# A minibinder on the strands of a bacterial acyl dehydratase

The surface to picture is a stretch of beta strands and neighboring loops, where arginines lie among threonines and small hydrophobic patches. It belongs to our target, a bacterial acyl dehydratase, and an 87-residue helical minibinder covered it. Every structure and binding verdict here came from computation, with nothing measured.

The target sequence: MSLGVSVGETVRFRKTVTESDVGLFAGITGDFAPNHVDEEYMRTTPYGTRIAHGVLVLGLASTASTILAGRIPGTTVSAGYDRVRFTGPVRIGDTVTIDYTVESIDEERRRVRAAVRGATQDGTTCLVATHILAVVADS

The starting binder: SELRPDMTEEQLKEVFREAERTADAIRAKGGDSLKQLKELHAPADKFFKALEKLAQAEGLSAEKRAIIRETKDVVADLMAELAPGGF

Predicted complex (target, then binder):
Amino acid sequence: MSLGVSVGETVRFRKTVTESDVGLFAGITGDFAPNHVDEEYMRTTPYGTRIAHGVLVLGLASTASTILAGRIPGTTVSAGYDRVRFTGPVRIGDTVTIDYTVESIDEERRRVRAAVRGATQDGTTCLVATHILAVVADS
Amino acid sequence: SELRPDMTEEQLKEVFREAERTADAIRAKGGDSLKQLKELHAPADKFFKALEKLAQAEGLSAEKRAIIRETKDVVADLMAELAPGGF
Repeated sequence: MSLGVSVGETVRFRKTVTESDVGLFAGITGDFAPNHVDEEYMRTTPYGTRIAHGVLVLGLASTASTILAGRIPGTTVSAGYDRVRFTGPVRIGDTVTIDYTVESIDEERRRVRAAVRGATQDGTTCLVATHILAVVADS
Repeated sequence: SELRPDMTEEQLKEVFREAERTADAIRAKGGDSLKQLKELHAPADKFFKALEKLAQAEGLSAEKRAIIRETKDVVADLMAELAPGGF
């Protein structure tokens, strides 16, 4: 057990992505791309309907990281995400499950690297990334 | 092919090379149809999930974990190209 966690340790967070989520995220970020807000426009695309911002879905991984961070003594902060890939659309009404799994621990640099996978209710992978969690102060 | 925790480092390297060759072949084909892309995405996703399960096996060396991670990256890059989901 290093830094209070173990390689292979997994947390899970699940949330249904709602129209309100997408609308609020568009309002907060200013990202009103038709992909997210214009249903009639999206009806004519292969996606068939509005899709969530990819970074909204990535934001669900932040919740998963918070759950893991609660198991680490001291103060943690996100140091970044590596190789974020949006591997499938998330539509309004989809339920996303984030699996956040400790992949490696660097005790010297006080960093935890976690594999992030998001999937919709049908099991389709929609998000793949690595999260870097920094332990910046002891408890 | 079935991924097993007892595979040698060299066997895993060959899995990686095969994944790279397959992804490159799909890219070189340059399909115009979203139906064709959807047909390739599901098998890729299945393989990705198998790699993810393998990565969680107990007793993997750091070298094996790195190869599995690199292979997962090849597959995830391909999936994002076949059916991009973000913007």

Each trial mutated the best binder so far, which I'll call the template.

## Along the target's threonines

Our first trial was A80L, at a helix 3 alanine that rested on target R85 and T87. Against the template, it likely lost on predicted binding. Leucine kept R85 but left T87, suggesting that it was too bulky to sit as alanine had.

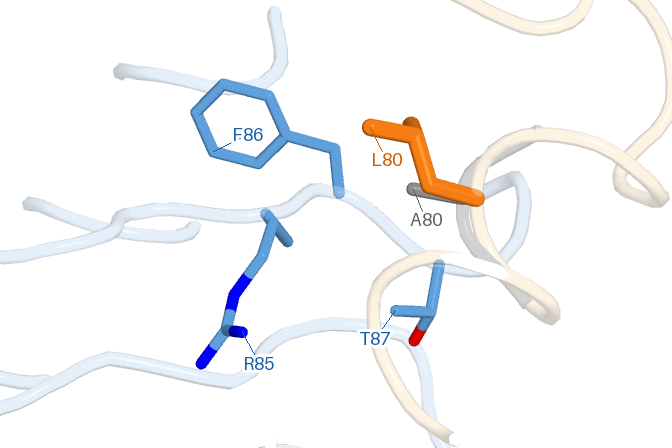
Binder A80L is shown with the old side chain gray, the new one orange, and target R85, F86 and T87 blue. These views use one predicted model apiece and draw its polar contacts as dashes; only those that persist from model to model count as bonds in the text.

Next door, M79T replaced a methionine lying against target T87. Predicted binding went down. Threonine still touched T87, but hydrogen bonds from binder H41 and A83 to the target backbone disappeared, so the longer methionine may have helped seat the helices.

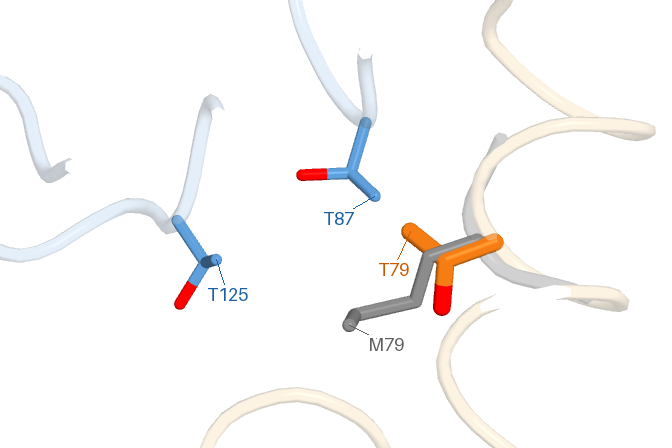
Binder M79T is shown with target T87 and T125.

On helix 2, D45E lengthened an aspartate that nestled against target T125 and hydrogen-bonded to its backbone and side chain. This produced looser modelled binding. Glutamate kept those bonds and added a salt bridge to target R117, so the contacts did not explain the loss.

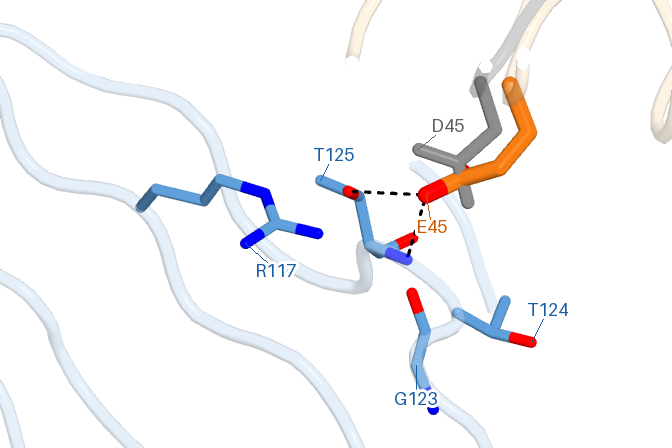
Binder D45E is shown with target R117, G123, T124 and T125.

Then came H41F with A80K. The histidine had hydrogen-bonded to the backbone of target T87, while the alanine touched R85 and T87. On this prediction, the pair would make binding far weaker. No reliable bound arrangement emerged. Phenylalanine cannot make that hydrogen bond, and lysine would bring positive charge near R85, so either could have contributed.

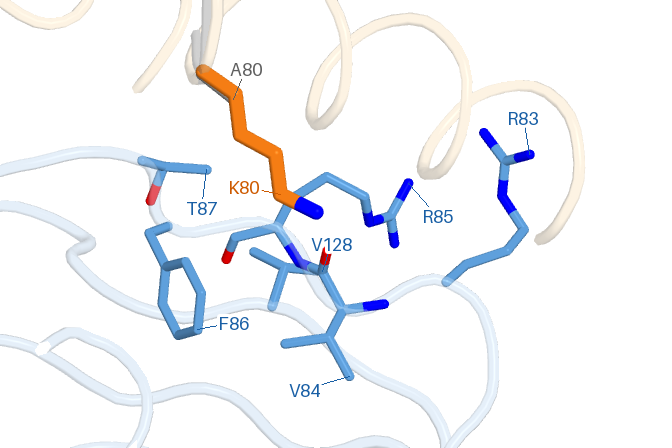
Binder A80K, overlaid on the earlier design's pose, is shown with target R83 through T87 and V128.

## At the target loop around P46

L34W and F48Q changed two helix 2 residues, a leucine touching target P46 and a phenylalanine spanning target R117, T125 and V128. The pair likely lost to the template on predicted binding. Tryptophan reached target P46, Y47 and P89, but glutamine only grazed V128. Lost aromatic packing was a plausible cause, though the trial did not separate the mutations.

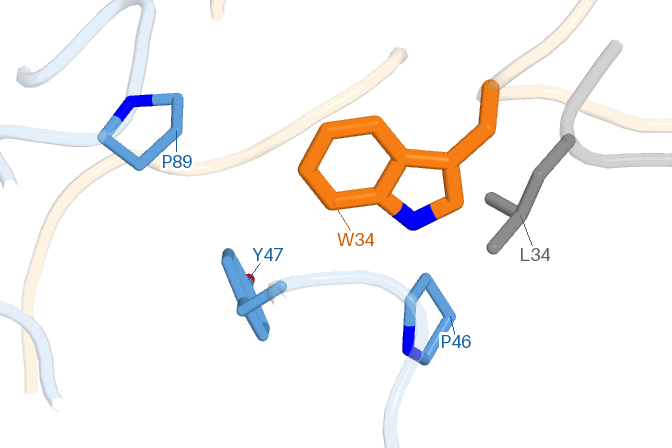
Binder L34W is shown with target P46, Y47 and P89.

L34P replaced that same leucine against target P46. Computed binding went up, and this became the template. Proline held no consistent target contact in this model, and binder A83 lost its backbone bond to target G88, leaving the gain unexplained.

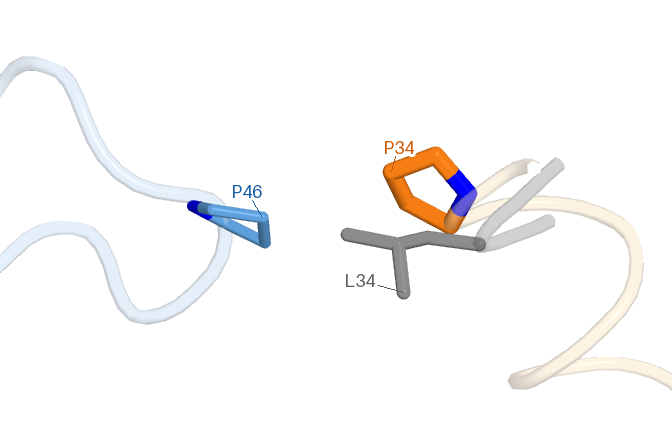
Binder L34P is shown with target P46.

## Around target R83 and R85

On helix 3, D73F replaced an aspartate that formed salt bridges with target R83 and R85. Compared with the template, it produced tighter predicted binding and was carried forward. The ring lay against both arginines and target V128 and A129, while binder E70 paired with target R83, and binder R69 with target E103. Arginine offers a flat surface as well as a charge, so the ring probably gained packing while its neighbors supplied salt bridges.

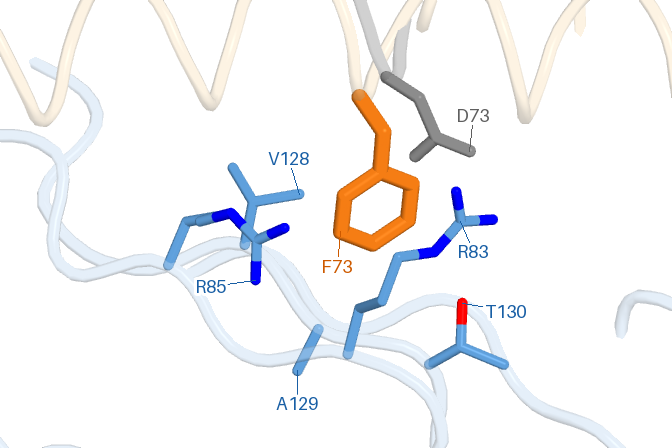
Binder D73F is shown with target R83, R85, V128, A129 and T130.

F73A then took that ring away from the arginines, V128 and A129. On this prediction, it would make binding weaker, so phenylalanine stayed. Alanine offered only a backbone hydrogen bond to target R85, supporting the idea that the ring itself had helped, beyond the removal of aspartate.

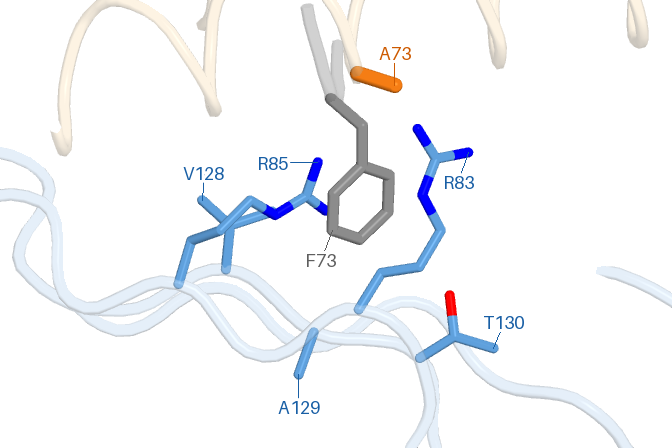
Binder F73A is shown with target R83, R85, V128, A129 and T130.

R65Y and R69K changed two binder arginines, the first touching target V7, the second paired with target E103 near R83. The variant likely tied on predicted binding and was not kept. Tyrosine hydrogen-bonded to E103, while lysine preserved the salt bridge and bonded to target T130. Conserving the charge at 69 may explain why little changed.

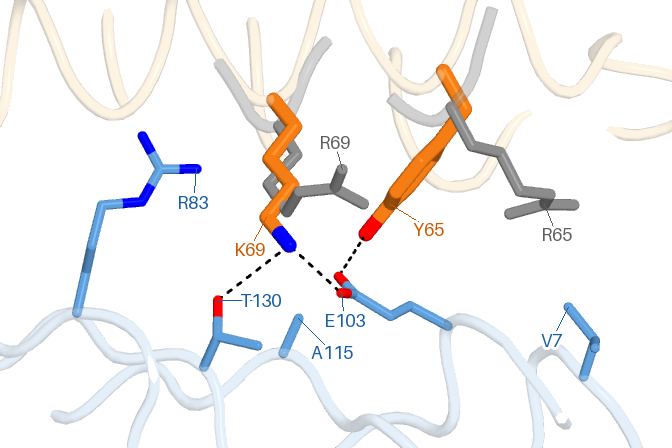
Binder R65Y and R69K are shown with target V7, R83, E103, A115 and T130.

A76S and A80M replaced two alanines, the first against target R85 and V128, the second against target T87. Modelled binding fell. Serine kept its partners, but methionine traded T87 for R85. That echoed leucine at 80 and suggested limited room, although serine's polarity could also have mattered.

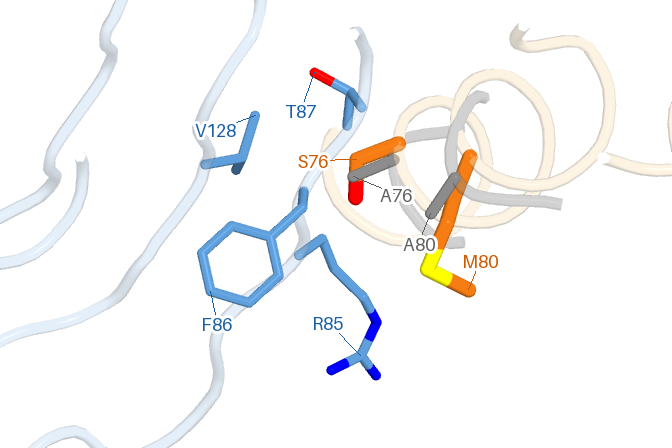
Binder A76S and A80M are shown with target R85, F86, T87 and V128.

## The target loops at Y47 and T125

L37K changed a leucine with no lasting target contact, and its companion P84G changed a proline whose backbone hydrogen-bonded to target Y47. Together they produced tighter computed binding, and both entered the template. Lysine also stayed off the target. Glycine kept the Y47 bond, binder A83 added another, and binder F87 settled against target P89. A more flexible helix end may have helped, but neither mutation was tested alone.

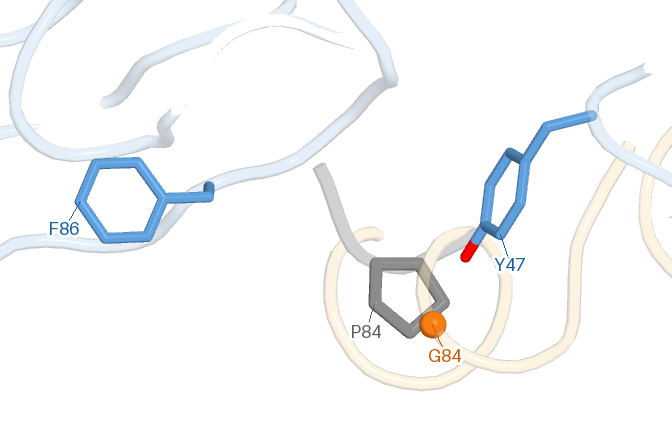
Binder P84G is shown with target Y47 and F86.

D45S shortened the aspartate that hydrogen-bonded to target T125 and pressed against it. On this prediction, it would make binding far weaker. Serine kept both hydrogen bonds but lost the packing, and contacts shifted at the binder's tail. With glutamate also unfavorable, the position seemed to need aspartate's particular length and charge.

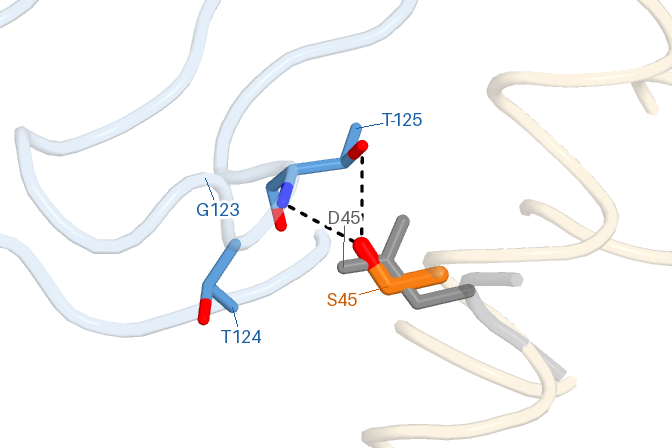
Binder D45S is shown with target G123, T124 and T125.

M79F and A83S changed a methionine now spanning target T87 and T125, and an alanine whose backbone bonded to target Y47. Against the template, the pair likely lost heavily on predicted binding. Serine kept that bond, but phenylalanine missed T125, and binder D45, F48 and K49 each gave up a contact. Perhaps the rigid ring disturbed helix 2, though serine's share was unknown.

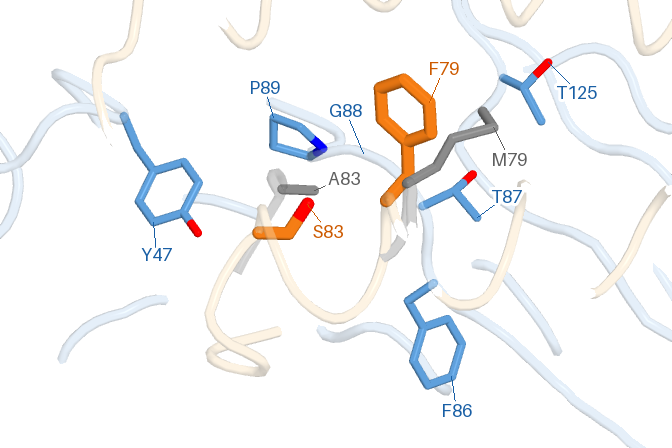
Binder M79F and A83S are shown with target Y47, F86 through P89, and T125.

## Across the strands near target E103 and R117

R65K replaced an arginine that only brushed target V7 and E103. Predicted binding stayed put, and so did the template. Lysine touched the same pair just as lightly, as one might expect at the rim of an interface.

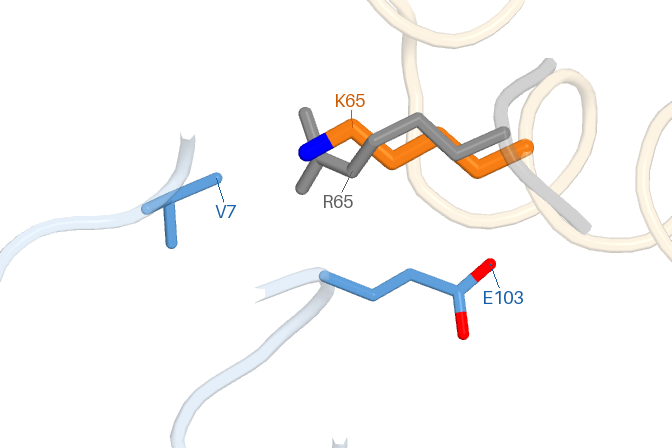
Binder R65K is shown with target V7 and E103.

E52Y changed a helix 2 glutamate lying against target R117. It produced about equivalent modelled binding and was not retained. Tyrosine leaned on R117 too, suggesting that a negative charge was dispensable here.

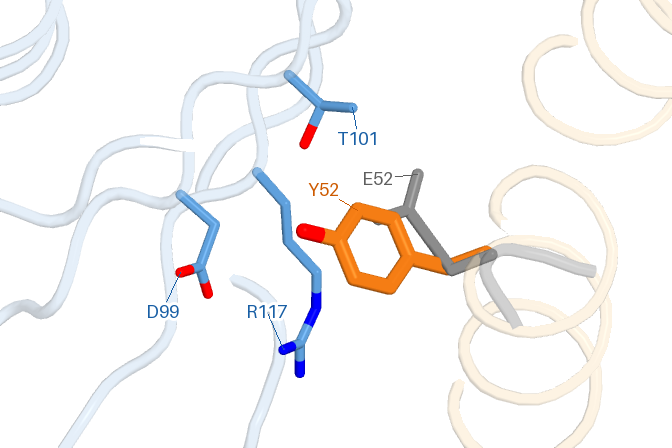
Binder E52Y is shown with target D99, T101 and R117.

R69N and A76Y replaced the arginine paired with target E103 and the alanine against target R85 and V128. On this prediction, they would make binding far weaker. Asparagine scarcely reached E103. Tyrosine kept alanine's partners and bonded to the backbone of target R83, but binder F73 came away from target V128 and A129. Crowding, the missing salt bridge, or both could have been responsible.

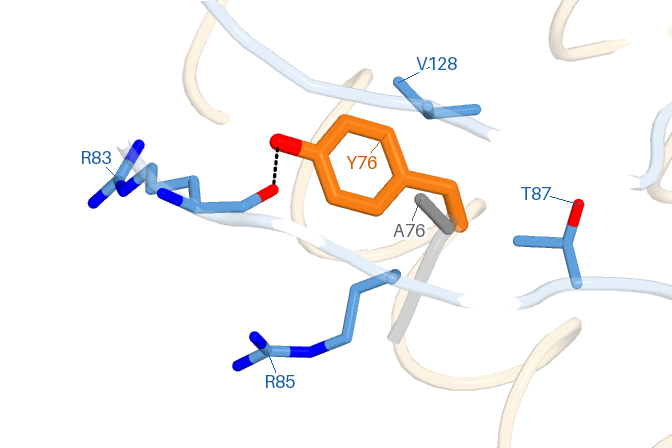
Binder A76Y is shown with target R83, R85, T87 and V128.

## The whole interface

The best design in the series carried L34P, L37K, D73F and P84G. Its predicted binding was far better than the starting binder's, and its interface was modelled with confidence.

Its sequence: SELRPDMTEEQLKEVFREAERTADAIRAKGGDSPKQKKELHAPADKFFKALEKLAQAEGLSAEKRAIIRETKFVVADLMAELAGGGF

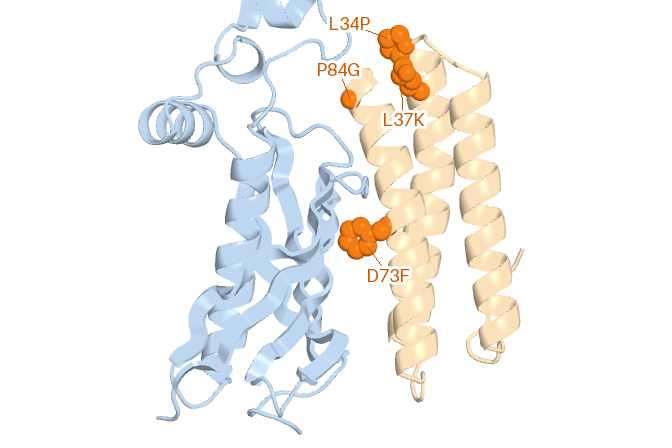
The final complex is shown with the target pale blue, the binder pale orange, and side chains that differ from the start as orange spheres.

So what did this target want? On binder helix 2, the predictions favored aspartate at 45 against target T125 and, on evidence from paired mutations, H41 bonding to the target backbone and aromatic F48 across target R117, T125 and V128. On helix 3, they favored phenylalanine at 73 over the target's arginines and V128, with binder E70, D77 and R69 supplying salt bridges nearby. Flexible methionine suited binder position 79, and small alanine suited 80 and probably 76.

At the binder's edges, the predictions favored proline at 34 and lysine at 37 together with glycine at 84, while 52 and 65 tolerated the changes tried. They argued against resizing D45, stripping away the aromatic rings, or adding bulk where helix 3 lay close against the strands.